The target is UPF0235 protein A2Y67_01160 from the Parcubacteria group.

Target sequence (residues unprefixed): MAEKIFHIKVVPNAKINKIVEEKDNFFKIKLNAPAIENKANLALIEFLSRHFKIAKSRIELIKGQKSRNKIVKVNL

Starting antibody Fv (heavy chain H:, light chain L:, each numbered sequentially): VH: DVQLQESGPSLVKPSQTLSLTCSVTGDSITNLFWSWIRKFPGNRLEYMGYVLNFDDAVYNPSLKSRISITRDTSKNQYYLDLNSVTTEDTATYYCANLYLDYWGQGTLVTVSA VL: DIVLTQSPATLSVTPGNSVSLSCRASQSVSNRLHWYQQKSHESPRLLIKYASTLVSGIPSRFSGSGSGTDFTLSINSVETEDFGMYFCQQDLQDLSTFGGGTKLEIK

Predicted structure:
């Protein structure tokens, strides 16, 4: 029910998916995926789905589709 | 209810820096992300950029070398600085949230000698 | 950048009649197309989000349709308070772009 918006900074080409910094409405996330393609965006959405324990349909990439700095809306 | 209000000079001389403040009330600026937009004479709207956490920002490439958008969470304000202005920067400047559903009233800035 | 082309540039209409405003994108924006009204000396007001979702508080005579590259804002039975500028805006890209606007004026 609660809508939240996050600034997410992605570190691509990592060995594992992991939150490495967290503050207020910010995450820095290592992703085992290339950062500049749909694969990283899908990996991010899947990671956040597991992290928040919500369906992927509750997660929307608002900005930053081709950027390390992303804005994501999450309905918790 | 979120309200935004622009403040700053209405007249700036060419080559100077245009500096504007957006004061946000009704919510903490840390809960959302924030934009600057301008409207030129003749009704053309231009999205200037938006600010993220830690003063990370995304800028319109046409303004990239001249623009800075920053915030001060303790004052609940965010700012526009536009360097080296010319008469072509004469416009009404708006602050707005990221979704562009909350806008300030707008402030006309004239760049003239 | 995605270019949004609005047509016509000006629409003259007698109150009570209905109108449609066009916005065409140079490439697909999916449903990330939004409509704004701006009256003289006011800031823009969001009317329709995501192509067809009417914003709370906006009169039901406003509606939006389309997807991809072709979008339409419709106003059924135009009222005197509806005259002003209408802009479309895409936010698929990091930096939004706006259409050039349609001026709705009294005939």
């Amino acid at each position: 029910m609660a809508e939240k918006i996050f600034h997410i900074k992605v570190v691509p080409n990592a060995k594992i998916n992991k939150i490495v910094e967290e503050k207020d409405n910010f995450f820095k996330i290592k992703l085992n995926a290339p950062a500049i393609e749909n694969k990283a965006n899908l990996a991010l959405i899947e990671f956040l789905s597991r992290h928040f324990k919500i369906a992927k349909s509750r997660i929307e990439l608002i900005k930053g589709q081709k950027s390390r700095n992303k804005i994501v809306k999450v309905n918790l | 209810d979120v309200q935004l209000q622009e403040s700053g000079p209405s007249l700036v001389k060419p080559s100077q820096t245009l500096s504007l403040t957006c004061s946000v009330t009704g919510d903490s600026i840390t809960n959302l992300f924030w934009s600057w937009i301008r409207k030129f004479p003749g009704n053309r709207l231009e999205y200037m950029g938006y600010v993220l956490n830690f003063d990370d920002a995304v800028y319109n490439p046409s303004l990239k070398s001249r623009i800075s958008i920053t915030r001060d969470t303790s004052k609940n304000q965010y700012y526009l600085d536009l360097n080296s202005v010319t008469t072509e920067d004469t416009a009404t400047y708006y602050c707005a949230n990221l979704y562009l559903d909350y806008w300030g009233q707008g402030t006309l800035v004239t760049v003239s000698a | 950048d995605i270019v949004l082309t609005q047509s016509p540039a000006t629409l003259s209409v007698t109150p009570g009649n209905s109108v449609s405003l066009s916005c065409r994108a140079s490439q697909s924006v999916s449903n990330r197309l939004h409509w704004y009204q701006q009256k003289s000396h006011e800031s823009p007001r969001l009317l329709i989000k995501y192509a067809s979702t009417l914003v709370s508080g906006i009169p039901s005579r406003f509606s939006g349709s389309g997807s991809g590259t072709d979008f339409t804002l419709s106003i059924n039975s135009v009222e005197t308070e509806d005259f002003g500028m209408y802009f479309c805006q895409q936010d698929l890209q990091d930096l939004s772009t706006f259409g050039g606007g349609t001026k709705l004026e009294i005939k």

Every structure and binding effect here is computed, not measured.

Problem. H:Tyr99 rests against the target's Ile5 and Ile62, and L:Ser96 grazes Lys63. With H:p.Tyr99Glu and L:p.Ser96Asp, is the mutant predicted to bind less or more avidly than the starting design?

Solution. More avidly, and it becomes the running best. H:Glu99 keeps the Ile62 contact and forms a salt bridge with Lys73, while L:Asp96 forms one with Lys63. Pairing these lysines with acids probably helps, though neither edit can be credited alone.

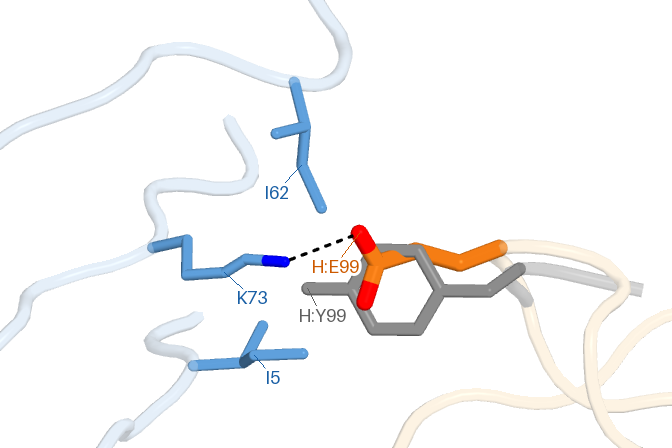
H:p.Tyr99Glu beside Ile5, Ile62 and Lys73, with the old side chain gray, the new one orange and target residues blue. The close-ups each come from a single predicted structure, whose polar contacts are dashed; the discussion ignores those that don't recur across predictions.

Problem. H:Asn53 hydrogen-bonds to His7 and Asn25, H:Leu98 touches Lys63 and Ile71, and H:Glu99 pairs with Lys73. Up, down, or flat: predicted binding after H:p.Asn53Ser, H:p.Leu98Ile and H:p.Glu99Ser?

Solution. About flat, so the running best stays. H:Ser53 bonds only to His7, H:Ile98 keeps leucine's partners, and H:Ser99 loses the salt bridge. Gains and losses may be cancelling.

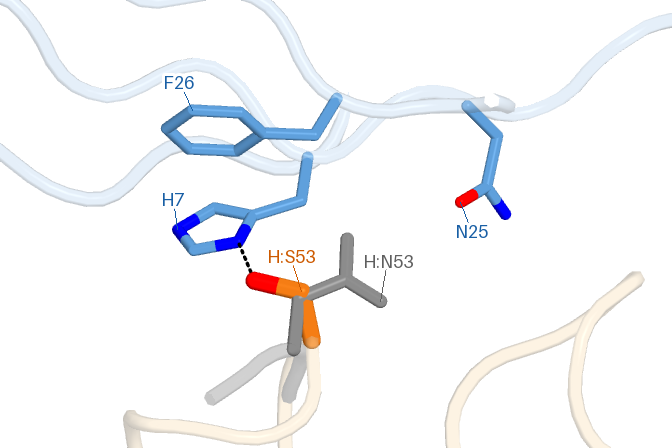
H:p.Asn53Ser with His7, Asn25 and Phe26.

Problem. H:Tyr50 lies against Lys63, H:Leu52 contacts His7, Asn69 and Ile71, and L:Asp91 skims Ile62 and Lys63. Does the mutant with H:p.Tyr50Phe, H:p.Leu52Gly and L:p.Asp91Glu retain less predicted affinity than the running best?

Solution. Yes, far less. The complex cannot be modelled reliably, so its contacts are unknown. Removing leucine's nonpolar bulk is a plausible cause, but the other edits may contribute.

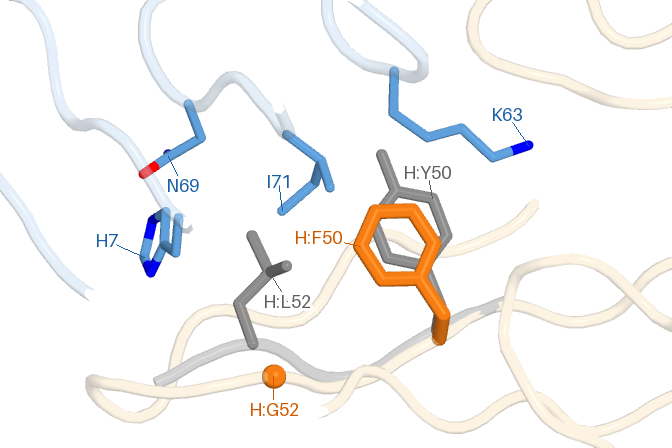
H:p.Leu52Gly and H:p.Tyr50Phe, overlaid on the earlier design's pose, with His7, Lys63, Asn69 and Ile71.

Problem. The H:Thr30 backbone bonds to Asn25, H:Phe54 leans on Lys23 and Phe26, and L:Asp94 bonds to the Gly64 backbone. With H:p.Thr30Asn, H:p.Phe54Ile and L:p.Asp94Pro, should we expect the mutant to bind less or more avidly?

Solution. Far less avidly. H:Asn30 hardly reaches Asn25, and neither H:Ile54 nor L:Pro94 holds a lasting contact. Lost aromatic packing and lost hydrogen bonds could both matter.

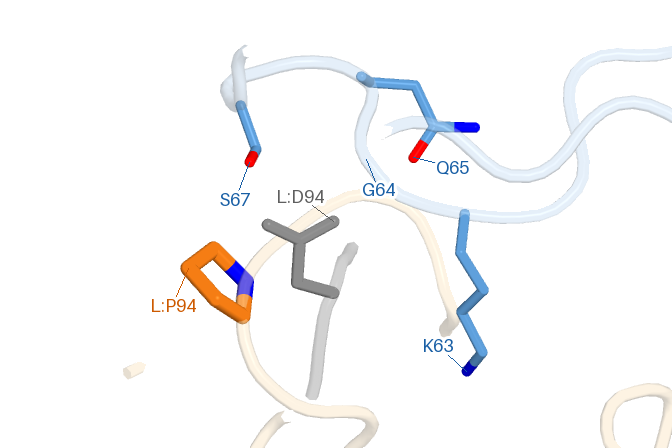
L:p.Asp94Pro with Lys63, Gly64, Gln65 and Ser67.

Problem. H:Tyr50 touches Lys63, while L:Arg32 bonds to the target backbone at Leu61 and Ile62, and L:Asp94 at Gly64. Up, down, or flat: computed binding after H:p.Tyr50Ser, L:p.Arg32Phe and L:p.Asp94Gly?

Solution. Sharply down. H:Ser50 only brushes Ile71, L:Phe32 meets Glu60, and L:Gly94 makes a backbone bond with Leu61, suggesting a shifted pose. Phenylalanine cannot donate arginine's hydrogen bonds, which may explain part of the loss.

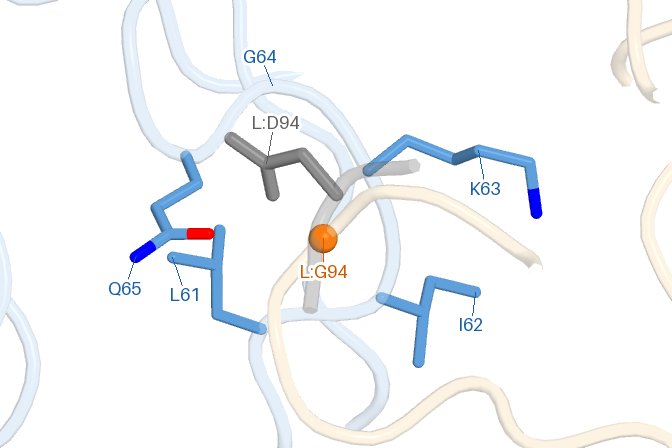
L:p.Asp94Gly, with the old binder overlaid on the new pose, beside Leu61 through Gln65.

Problem. L:Gln93 has no persistent target contact in the running best. Does the L:p.Gln93Asp mutant retain less predicted affinity?

Solution. No, it holds more, and the edit is kept. L:Asp93 forms a salt bridge with Lys66. L:Arg32 also pairs with Glu60, and the backbones of L:Leu92 and L:Asp94 bond to Gln65 and Lys63 respectively. The added charge probably helps seat this light-chain loop against the target's loop.

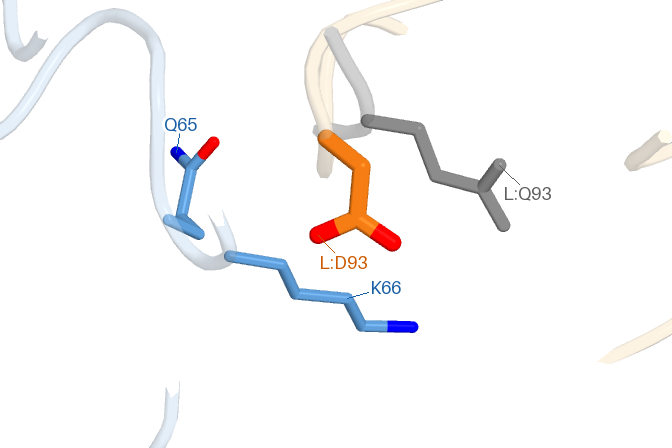
L:p.Gln93Asp with Gln65 and Lys66.

Problem. H:Leu98 sits against Ile62, Lys63 and Ile71. Is the H:p.Leu98Ile mutant predicted to bind less or more avidly than the running best?

Solution. More avidly, and it is carried forward. H:Ile98 touches Lys63 and Ile71, while H:Tyr50 gains contact with Ile71 and L:Asp93 packs against Lys66. Branching nearer the backbone may fit these target strands better. That benefit could have offset the two serines in the earlier mutant containing this edit.

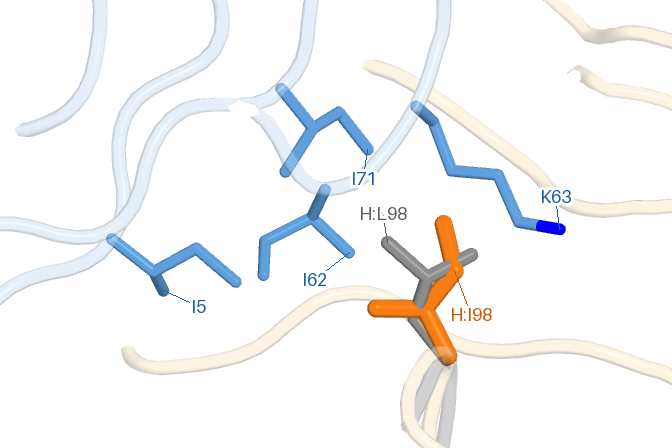
H:p.Leu98Ile with Ile5, Ile62, Lys63 and Ile71.

Problem. H:Tyr50 now contacts both Lys63 and Ile71. Up, down, or flat: modelled binding after H:p.Tyr50Ser alone?

Solution. Down. Serine scarcely reaches Lys63, H:Ile98 loses Ile71, and H:Leu52 loses Asn69. H:Tyr47 and H:Asp56 pick up contacts, but apparently cannot replace the packing supplied by the ring.

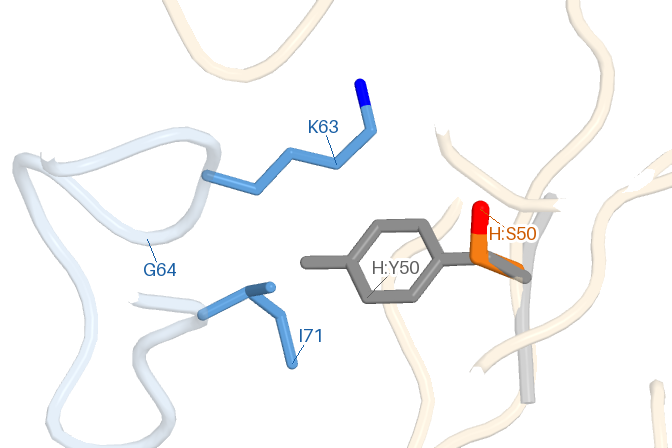
H:p.Tyr50Ser with Lys63, Gly64 and Ile71.

Problem. H:Thr30 and H:Asn53 both bond to Asn25, the latter also holding His7, and H:Glu99 pairs with Lys73. Do H:p.Thr30Ser, H:p.Asn53Leu and H:p.Glu99Gly leave less predicted affinity?

Solution. Yes, the mutant retains less. H:Leu53 nestles against His7, Asn25 and Phe26, but both bonds to Asn25 vanish, as do the salt bridges to Lys73 and Lys9. The extra nonpolar contact seems insufficient to repay these polar losses.

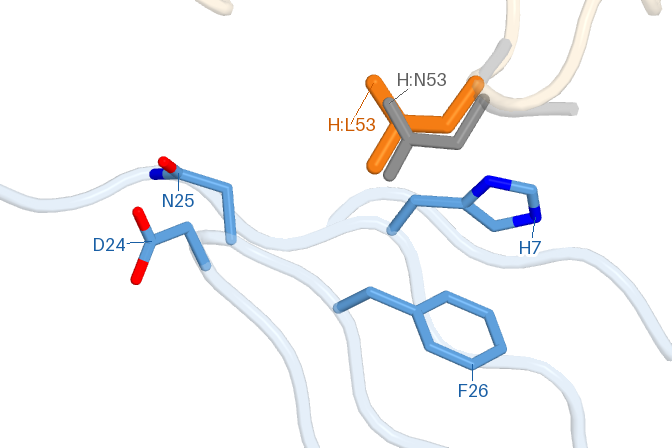
H:p.Asn53Leu with His7, Asp24, Asn25 and Phe26.

Problem. H:Leu32 grazes Ile5, H:Asp56 pairs with Lys9, and H:Asp101 has no stable target partner. With H:p.Leu32Ala, H:p.Asp56Glu and H:p.Asp101Glu, is the mutant expected to bind less or more avidly?

Solution. More avidly, and all three edits join the running best. Contacts at the edited positions stay the same. Elsewhere H:Phe54 gains His7, while H:Tyr50 and H:Ile98 lose Ile71. The longer H:Glu56 might reach Lys9 more comfortably, but the contacts do not clearly explain the gain.

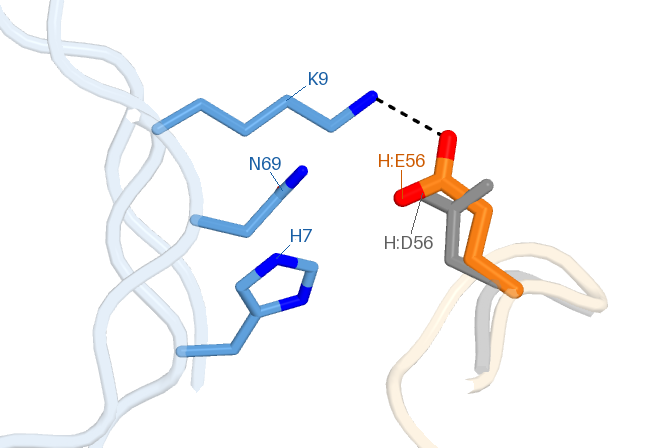
H:p.Asp56Glu with His7, Lys9 and Asn69.

Problem. H:Phe33 covers Ile5, Phe6, His7 and Ile71, H:Phe54 touches His7, Lys23 and Phe26, and H:Glu56 pairs with Lys9. Up, down, or flat: predicted binding after H:p.Phe33Tyr, H:p.Phe54Leu and H:p.Glu56Ser?

Solution. Far down. H:Tyr33 keeps its packing and adds hydrogen bonds to Asn25 and the His7 backbone. However, H:Leu54 touches only Phe26, H:Ser56 releases Lys9, and H:Asn53 loses Asn25. These losses probably outweigh any value in the new bonds.

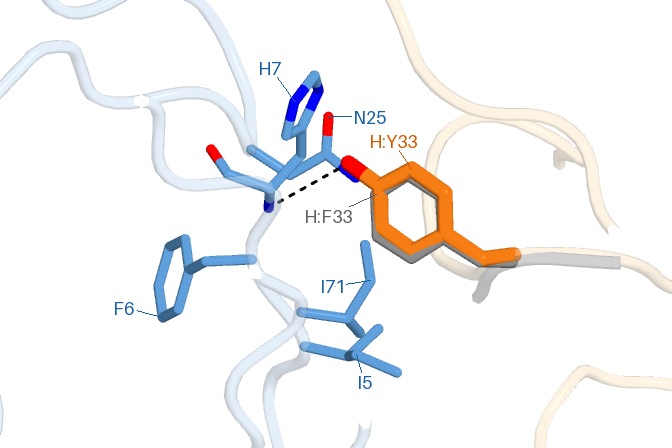
H:p.Phe33Tyr with Ile5, Phe6, His7, Asn25 and Ile71.

Problem. H:Tyr50 rests against Lys63. Does the H:p.Tyr50Glu mutant retain less computed affinity than the running best?

Solution. Yes, far less, although H:Glu50 forms a salt bridge with Lys63. H:Asn53 and H:Phe54 both lose contacts with His7. Lys63 already has an acidic partner in L:Asp96, so a second may add little while sacrificing a ring that supports the neighbouring loop.

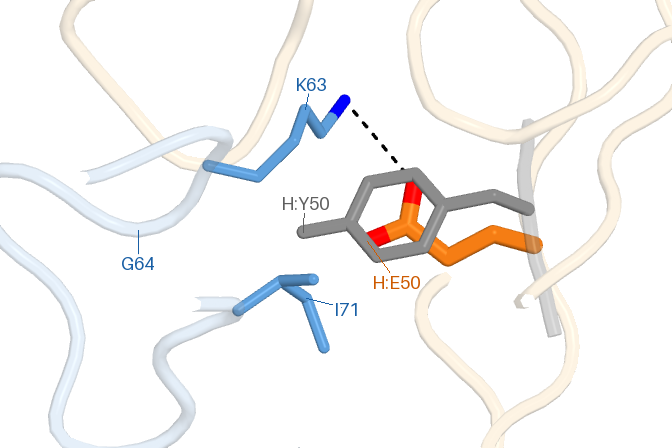
H:p.Tyr50Glu with Lys63, Gly64 and Ile71.

Problem. H:Ala32 makes only glancing contact with Ile5. Is the H:p.Ala32Phe mutant predicted to bind less or more avidly?

Solution. About equally avidly, so alanine stays. Phenylalanine merely grazes Ile5, as alanine and leucine do, suggesting that size matters little here.

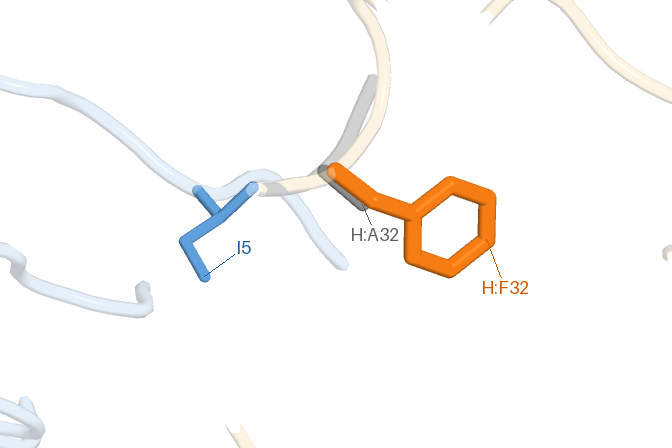
H:p.Ala32Phe with Ile5.

Problem. H:Thr30 hydrogen-bonds to Asn25 through its backbone. Up, down, or flat: expected binding after H:p.Thr30Ser?

Solution. Essentially flat, and threonine stays. Serine preserves the backbone bond, so threonine's methyl group appears dispensable. The earlier loss involving this edit therefore more likely arises from H:Leu53, H:Gly99 or both.

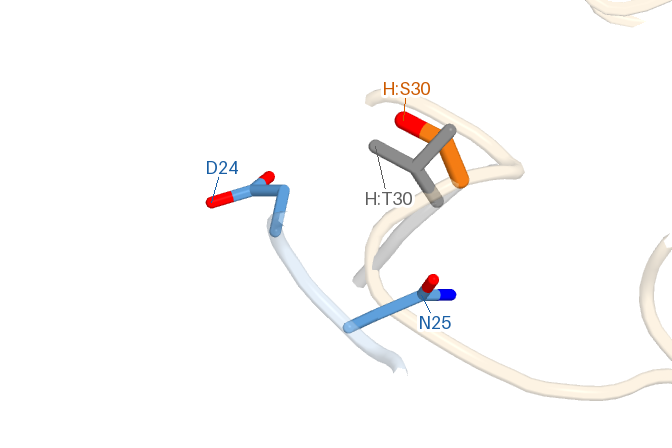
H:p.Thr30Ser with Asp24 and Asn25.

Problem. L:Asp96 forms a salt bridge with Lys63. Does the L:p.Asp96Arg mutant retain less predicted affinity?

Solution. Yes, much less. Arginine touches Lys63 but brings positive charge beside it, and binder backbone bonds to His7, Lys63 and Gln65 disappear. Turning attraction into repulsion probably unsettles the wider interface.

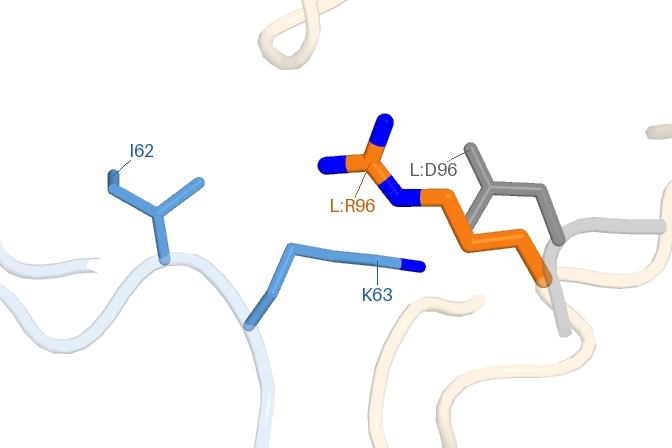
L:p.Asp96Arg with Ile62 and Lys63.

Problem. H:Ile98 lies against Lys63. Is the H:p.Ile98Lys mutant modelled to bind less or more avidly than the running best?

Solution. Far less avidly. H:Lys98 contacts Lys63 and Ile71, but again places a like charge near Lys63, and packing against His7 and Lys73 diminishes elsewhere. Repulsion, which neither leucine nor isoleucine incurs, is the likely cost.

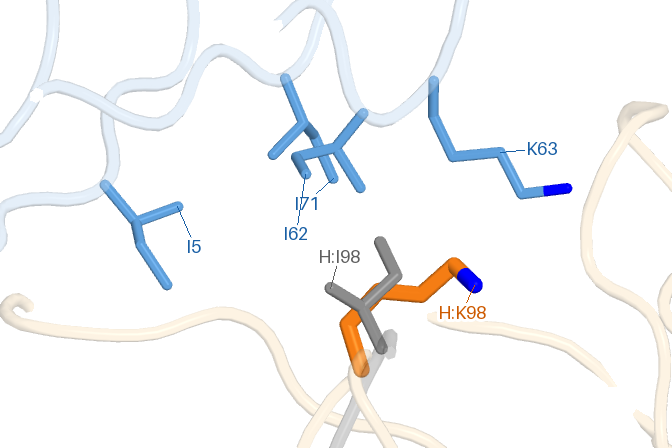
H:p.Ile98Lys with Ile5, Ile62, Lys63 and Ile71.

The overall best design carries H:p.Leu32Ala, H:p.Asp56Glu, H:p.Leu98Ile, H:p.Tyr99Glu, H:p.Asp101Glu, L:p.Gln93Asp and L:p.Ser96Asp. It is predicted to bind far better than the start, with a confidently modelled interface.

Final sequence: VH: DVQLQESGPSLVKPSQTLSLTCSVTGDSITNAFWSWIRKFPGNRLEYMGYVLNFDEAVYNPSLKSRISITRDTSKNQYYLDLNSVTTEDTATYYCANIELEYWGQGTLVTVSA VL: DIVLTQSPATLSVTPGNSVSLSCRASQSVSNRLHWYQQKSHESPRLLIKYASTLVSGIPSRFSGSGSGTDFTLSINSVETEDFGMYFCQQDLDDLDTFGGGTKLEIK

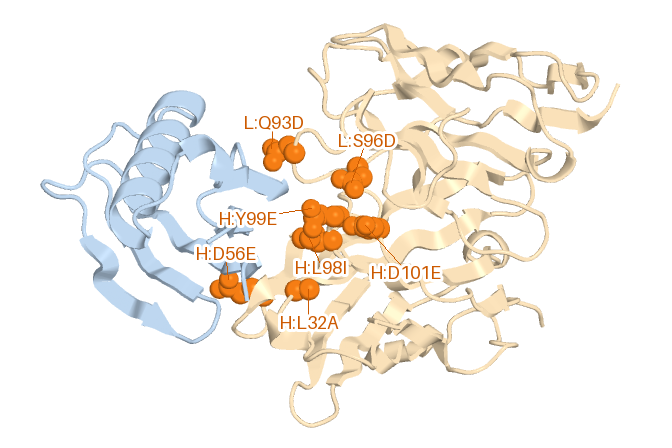
The final complex, with the target pale blue, the binder pale orange and side chains that differ from the start as orange spheres.

The predictions favor acids facing this target's lysines: H:Glu56 at Lys9, H:Glu99 at Lys73, L:Asp96 at Lys63 and L:Asp93 near Lys66, although that last pair touches without a salt bridge in the final model. Across the target's strands they favor aromatic side chains at H:33, H:50 and H:54, with branched nonpolar ones at H:52 and H:98. Hydrogen bonds from H:Asn53, L:Arg32 and L:Asp94 complete the interface. The evidence is firmest at H:50, H:98, L:93 and L:96, where single edits isolate the effect.

H:30 accepts serine, and H:32 tolerates small or large nonpolar residues. The predictions disfavor positive charge near Lys63, trading the H:Tyr50 ring for a small or acidic side chain, and combinations that strip away established packing or polar bonds, even when a new contact appears in return.